# Shaping a minibinder for WhiG

The target is WhiG, an RNA polymerase sigma factor from Brachyspira, or possibly one domain of it. Its site is a mostly helical surface that mixes hydrophobic and polar side chains.

Target sequence: MKDKDKIPNITNENEQEYWLEFKKTLSTNIKTAFIIKYSPLVKYVASKIYVNMEFHKRIEFQDLIGFASFALTDAIDKYNPNRDIKFKTYAIARIKDVIREELRRLD

Starting binder, 64 residues: SRIFRLVRLLARPVLDEVEGKGYTIEEIVEKFEKYLKKNISPDNDWFAEFLVKNVKEYLRRASQ

In silico complex, binder last:
């Protein structure tokens, strides 16, 4: 009852099982667990892009975090766990693409 | 906006608990902080801070 409202603990050992369950159920609790688990990718990619930005752009680091966080959620929705590519690799590429697209739109 | 969709998703248990009960924004934010401490590793405190900032903004816009 109260336990079904809890975010599952996704480990390296059970991650594939949760990917498969997520693709079948679209559980928001599973999606939340993946967002939390992979949130370090958000900061990692956003930081790499932010240090290379020109100063005269009026973009705050928080804006990049927002774009990257959205990109992570989109990557979770679209990731195919049956392919021979790790989610981390897939997600990093997706986050970079989304941030670059959003930056172009702001100009 | 897209970030507010993320905030609603991640804060849903707290938002559902407080809906219609007359809590102030400050009280809701405090409940959300306690929730995040249980679910987000201390090594990831930056993400918790990011979520708290955006749930506060979400609630302020919803009150207009």
């Amino acid at each position: 009852m109260k336990d079904k409202d809890k975010i599952p603990n996704i480990t390296n050992e059970n991650e594939q099982e949760y990917w498969l369950e997520f693709k079948k159920t679209l559980s928001t609790n599973i999606k939340t667990a993946f967002i939390i688990k992979y949130s370090p990718l958000v900061k990692y990619v956003a930081s790499k892009i932010y240090v290379n930005m020109e100063f005269h752009k009026r973009i705050e680091f928080q804006d990049l975090i927002g774009f990257a966080s959205f990109a992570l959620t989109d990557a979770i929705d679209k990731y195919n766990p049956n392919r021979d590519i790790k989610f981390k690799t897939y997600a990093i590429a997706r986050i970079k693409d989304v941030i670059r697209e959003e930056l172009r739109r702001l100009d | 906006s897209r970030i507010f969709r993320l905030v609603r998703l991640l804060a849903r248990p707290v938002l559902d608990e407080v809906e219609g009960k007359g809590y102030t924004i400050e009280e809701i934010v405090e409940k959300f902080e306690k929730y995040l401490k249980k679910n987000i590793s201390p090594d990831n405190d930056w993400f918790a801070e990011f979520l708290v900032k955006n749930v506060k903004e979400y609630l302020r816009r919803a009150s207009q």

All structures and binding outcomes here come from computation, not measurement. Each variant is compared with the parent, the best design up to that point. Target residues are marked as such, and all others belong to the binder.

## The faces of helices 1 and 3

What does L9V/F47Y, in helices 1 and 3, do?

Prediction: The pair is expected to impair binding. In the parent, L9 rests on target T28 and K31, and F47 on target I35 and S39. The variant has no reliable placement, so either the shorter valine or the added hydroxyl could be responsible.

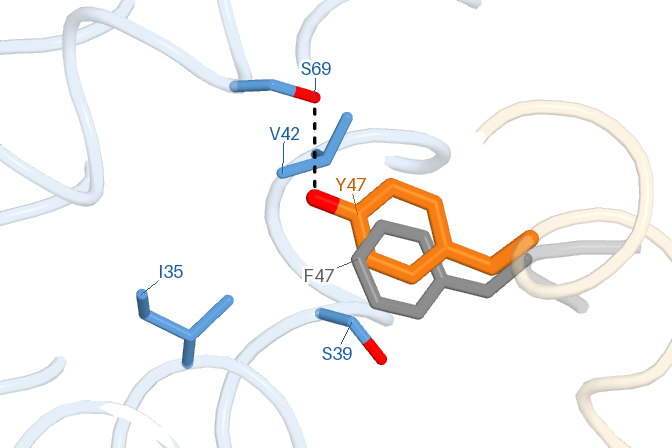
F47Y beside target I35 and S39, with the old side chain gray, the new one orange and target residues blue. Here and below, any dashes link polar atoms that lie close in one sampled model; the text follows the consensus of the predictions, so the two can differ.

How does R12M/F47M/F50E/K53L, on the same helices, fare?

Prediction: A large predicted loss, with no dependable pose. The replacements remove R12, which hydrogen-bonds to target T28, and two rings, including F50 against target Q62 and I65. Glutamate probably suits that partly hydrophobic patch poorly.

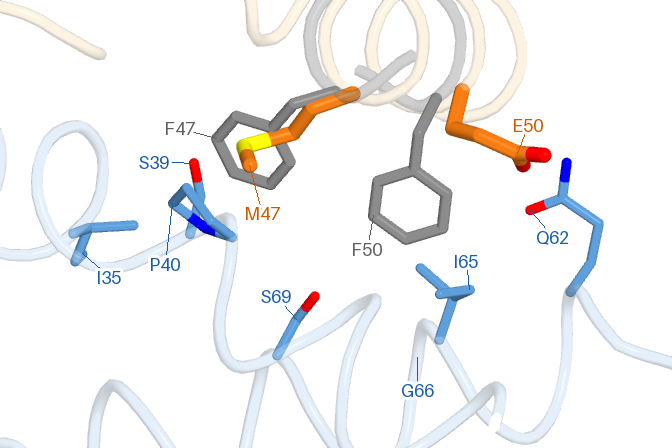
F47M/F50E on the parent's pose, near target I35, S39, Q62 and I65.

What about F47T/K53H, confined to helix 3?

Prediction: This is predicted to impair binding severely, and its placement is uncertain. K53 only grazes target Q62, so losing the F47 ring from target I35 is the likelier cause.

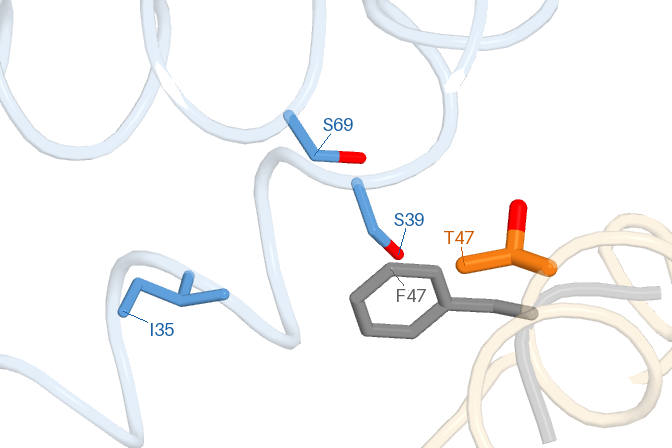
F47T with target I35, S39 and S69.

What follows from R2K/L10K/I40F/F47Y, spanning both helices and a loop?

Prediction: The computed loss is large, and the pose unresolved. The parent's R2 lies on target F70 and forms a salt bridge with target E102, while L10, I40 and F47 cover target I35 and I36. Any of these could be disturbed.

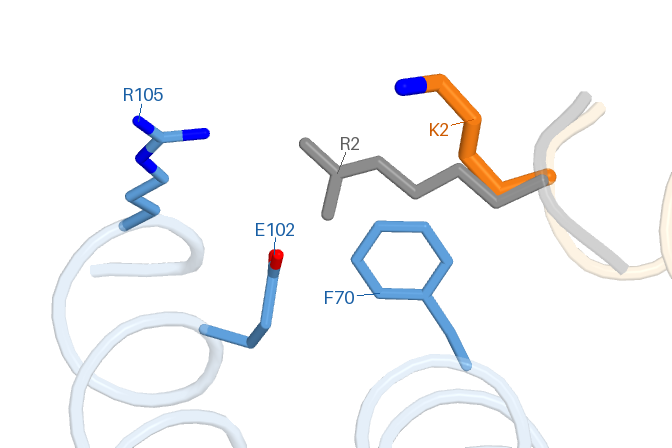
R2K on the parent's pose, near target F70, E102 and R105.

How does R12K/F50A, in helices 1 and 3, compare?

Prediction: Modelled binding is sharply impaired, with no trustworthy pose. Lysine keeps arginine's charge, but alanine lacks the ring's reach toward target I65, which may matter more.

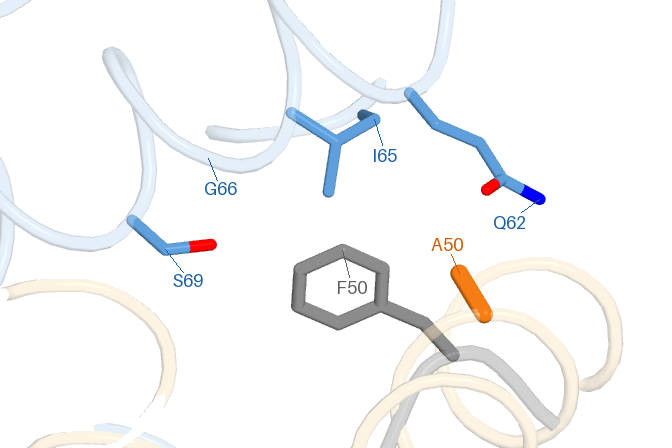
F50A with target Q62, I65 and G66.

What does L10R do alone in helix 1?

Prediction: It brings a large predicted loss and no settled placement. Leucine sits against target T32 and I35, where burying a charge is probably costly.

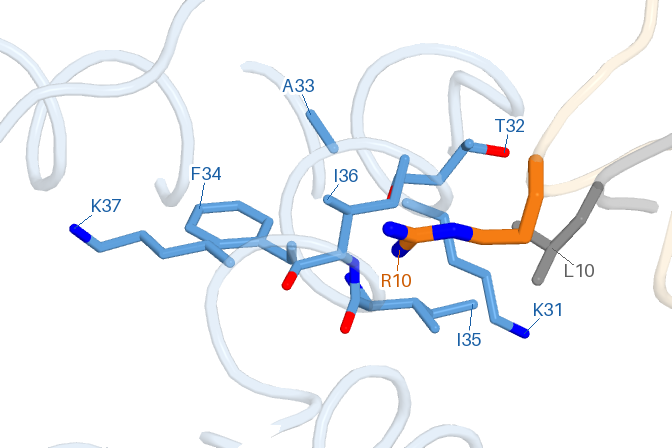
L10R on the parent's pose, near target T32, I35 and I36.

And the uncharged pair L10T/F50N?

Prediction: A predicted loss, again without a clear pose. Smaller, polar side chains presumably cover target I35 and I65 less well. The starting design remains the parent.

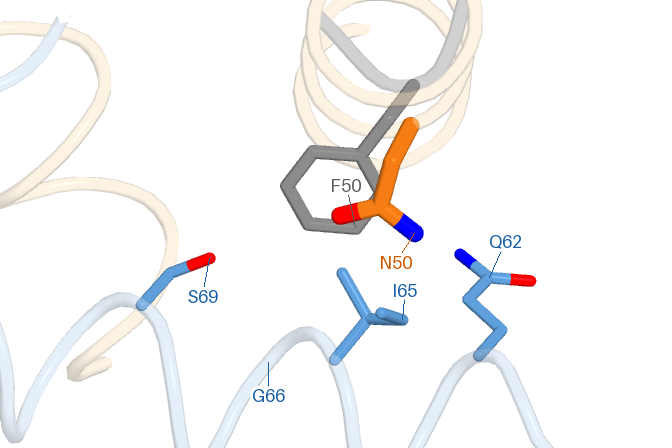
F50N with target Q62, I65 and G66.

## The loop and the surrounding helices

What happens with N44Q, in the loop before helix 3?

Prediction: The replacement is predicted to improve binding and is carried forward. Asparagine hydrogen-bonds to target S39, whereas glutamine leans on target P40. Its extra methylene may help it reach the proline ring.

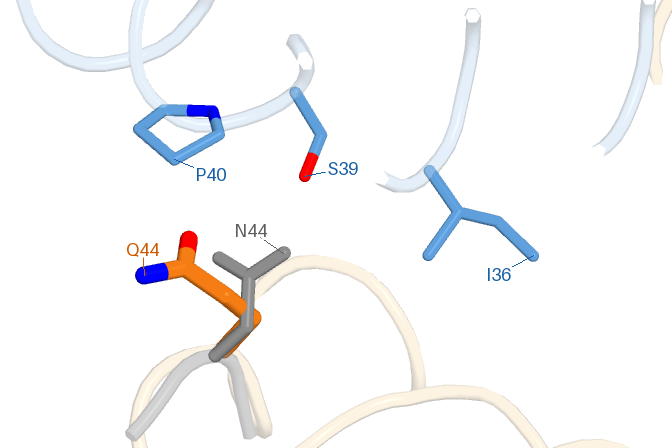
N44Q with target S39 and P40.

How does L10I/R12K, in helix 1, fare?

Prediction: A predicted gain makes this the parent. I10 touches target T32 but not target I35, and K12 gives up the hydrogen bond to target T28. These reduced contacts do not explain the gain.

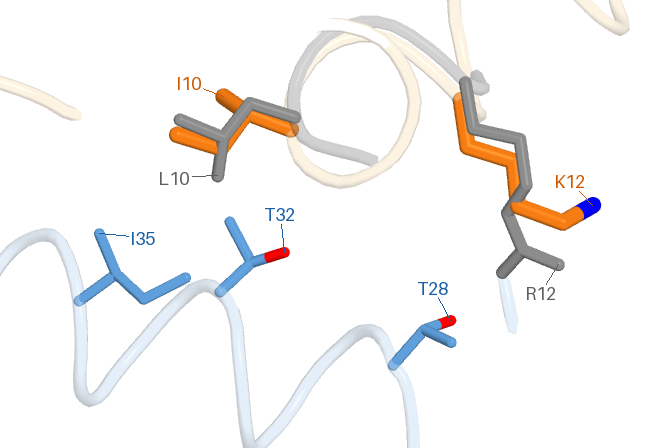
L10I/R12K with target T28, T32 and I35.

What comes of R5D/Y35F, in helices 1 and 2?

Prediction: Computed binding improves, and both replacements stay. R5 brushes target F70, while D5 has no lasting contact. Either ring at position 35 meets target I7. The altered charge or the missing hydroxyl might help, but the contacts do not say which.

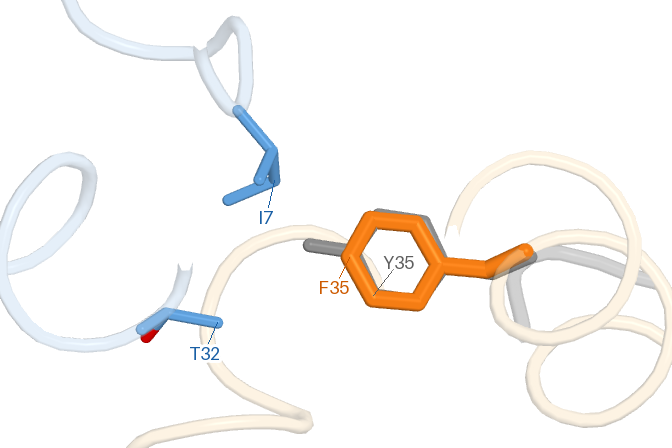
Y35F with target I7 and T32.

What about L6I/Q44M, in helix 1 and the loop?

Prediction: The pair is predicted to impair binding greatly. Position 6 moves from target I35 to target S69, F70 and T73, while M44 touches target S39 as well as P40. Branching near the backbone may shift helix 1, though neither replacement is tested alone.

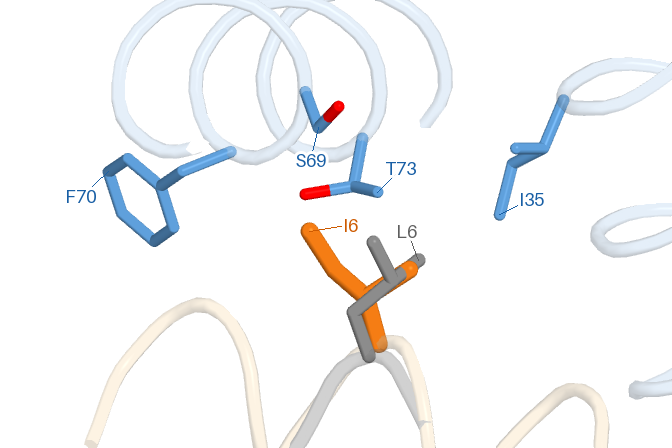
L6I with target I35, S69, F70 and T73.

How does I10K/F47M, in helices 1 and 3, turn out?

Prediction: A heavy predicted loss, with no reliable pose. Charge replaces a hydrophobic contact with target T32, and a flexible chain replaces the ring on target I35 and S39. Both plausibly contribute.

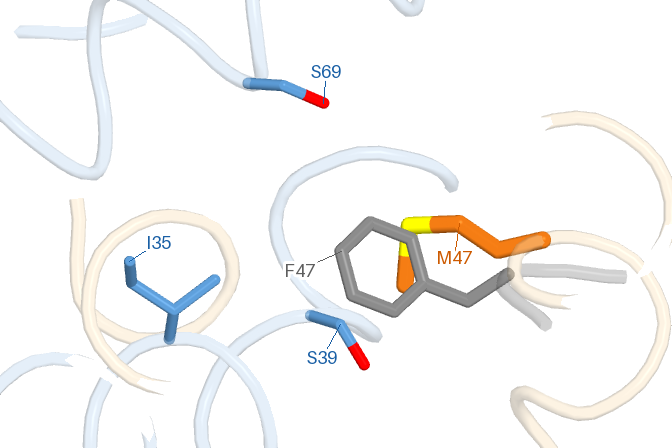
F47M on the parent's pose, near target I35 and S39.

What does I10M/D16E/E57K/R61A do to those helices?

Prediction: It is predicted to improve binding and becomes the parent. M10 extends beyond target T32 to target I35 and I36, K12 meets target T28, and L6 leaves target I35. E16 approaches the like-charged target D5, while positions 57 and 61 make no steady contact. Methionine's flexible, nonpolar reach is a plausible cause, though not isolated.

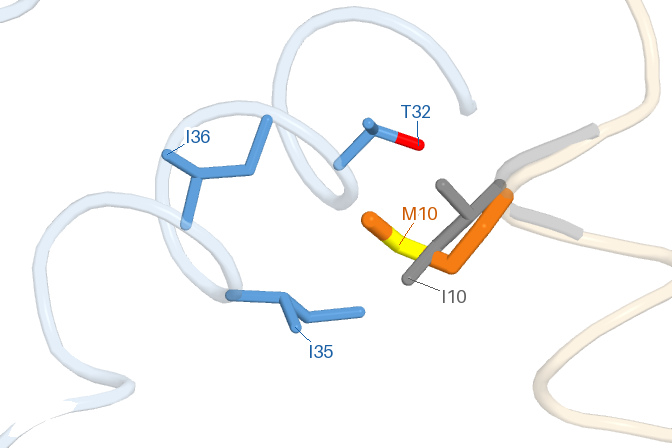
I10M with target T32, I35 and I36.

## Around the rim of the site

What is the effect of R2H/A11L, in helix 1?

Prediction: The result is a predicted loss. H2 stays against target F70 but lacks the salt bridge to target E102. L11 finds no steady partner, and L6 regains target I35. The missing charge pair is the likeliest explanation.

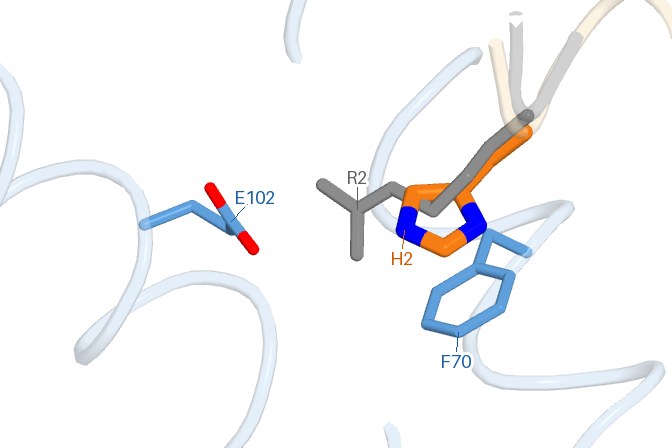
R2H with target F70 and E102.

How does the loop respond to Q44E?

Prediction: Modelled binding is essentially unchanged, so Q44 stays. Both side chains rest on target P40, suggesting that shape matters more here than charge.

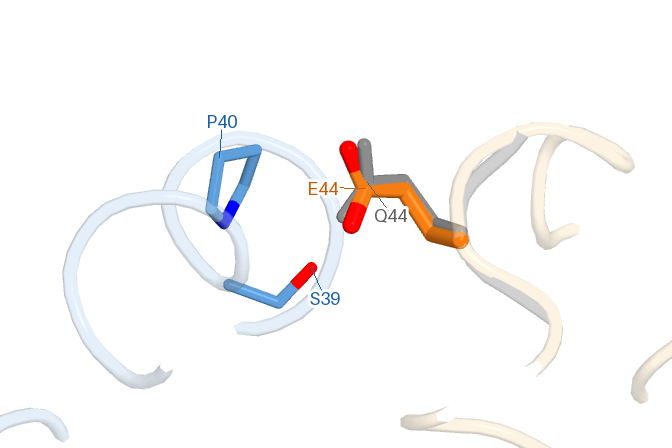
Q44E with target S39 and P40.

What does K12R, restoring the helix 1 arginine, do?

Prediction: Expected binding holds level, and K12 remains. Lysine lies against target T28 and arginine only skims it, so this contact seems to count for little.

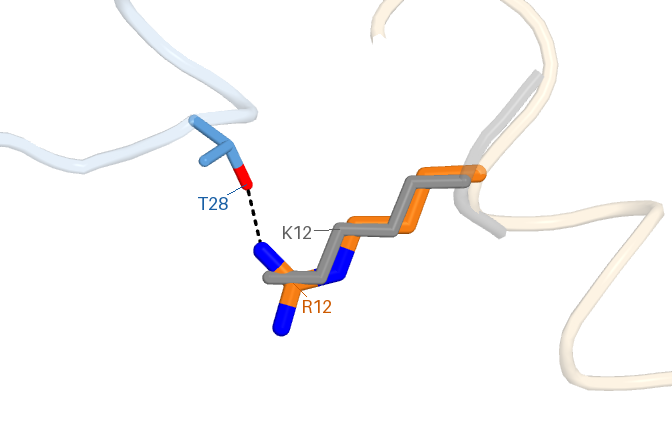
K12R with target T28.

What about R2K/N39D/I40Q/F47K, across all three helices and the loop?

Prediction: A large predicted loss, with the placement unresolved. The parent's I40 and F47 cover target I36 and I35, probably poor partners for glutamine and lysine. The replacements facing target E102 and I7 may add to the cost.

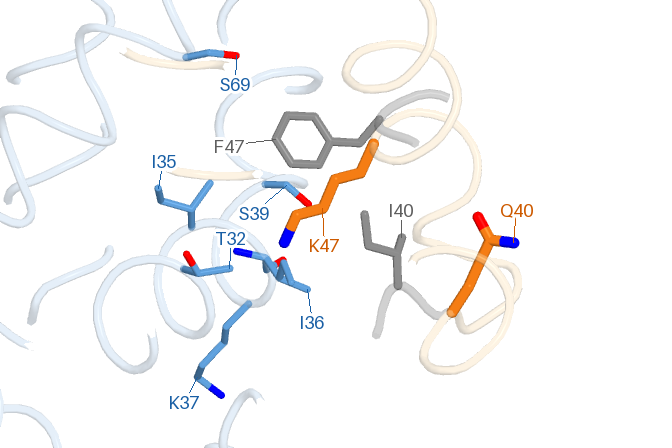
I40Q/F47K on the parent's pose, near target I35, I36 and S39.

How does F35V/N39F, in helix 2, fare?

Prediction: It is predicted to impair binding strongly. Both parent residues touch target I7. F39 keeps that contact, but V35 does not, and K12 leaves target T28. A ring at position 39 apparently cannot stand in for one at 35.

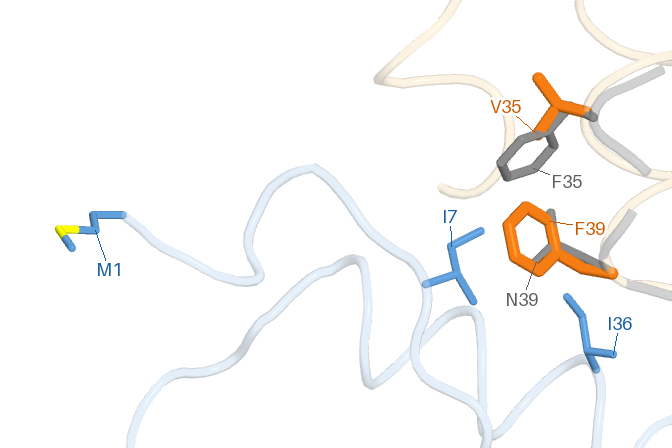
F35V/N39F with target M1, I7 and I36.

What results from M10V/P13N, in helix 1?

Prediction: Computed binding is about the same, so the parent stays. V10 loses target I35 and I36 and scarcely reaches target T32. Where proline made only glancing contact, N13 hydrogen-bonds to target N29 and the backbone of target D5. L6 and L9 pick up target I35, while F50 leaves target G66. These changes may cancel out.

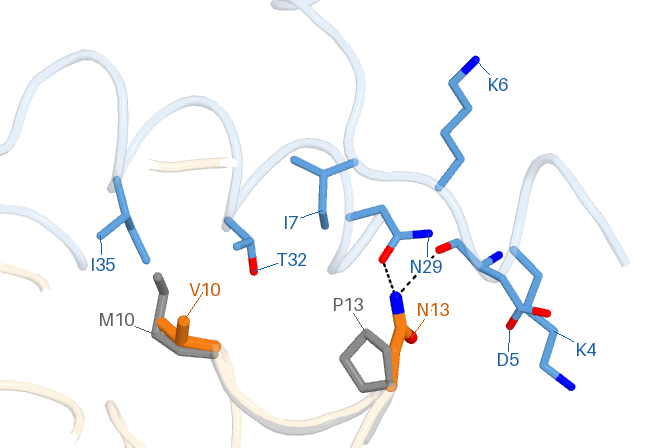
M10V/P13N with target D5, N29, T32 and I35.

## The whole interface

The best design carries R5D/L10M/R12K/D16E/Y35F/N44Q/E57K/R61A, a large predicted gain over the start, with a confidently modelled interface.

Final sequence: SRIFDLVRLMAKPVLEEVEGKGYTIEEIVEKFEKFLKKNISPDQDWFAEFLVKNVKKYLRAASQ

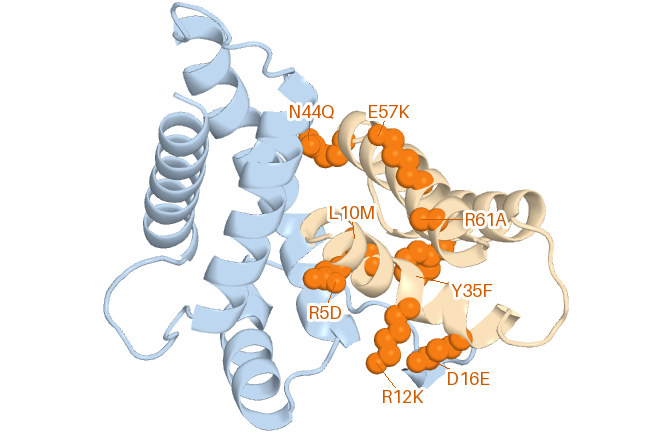
The final complex, with the target pale blue, the binder pale orange and side chains that differ from the start as orange spheres.

The predictions favor hydrophobic cover over target I35, I36 and I65, supplied by M10, I40, W46, F47 and F50. Position 10 appears to need a nonpolar side chain, and positions 47 and 50 phenylalanine, although those rings are only replaced alongside other residues and W46 is never varied.

At the rim, they favor arginine at position 2 beside target E102, a ring at 35 against target I7, and glutamine or glutamate at 44 against target P40. Position 12 accepts lysine or arginine.

The clearest thing to avoid is positive charge at position 10. The predictions also disfavor variants that put small or polar side chains at 47 or 50, or remove the ring at 35.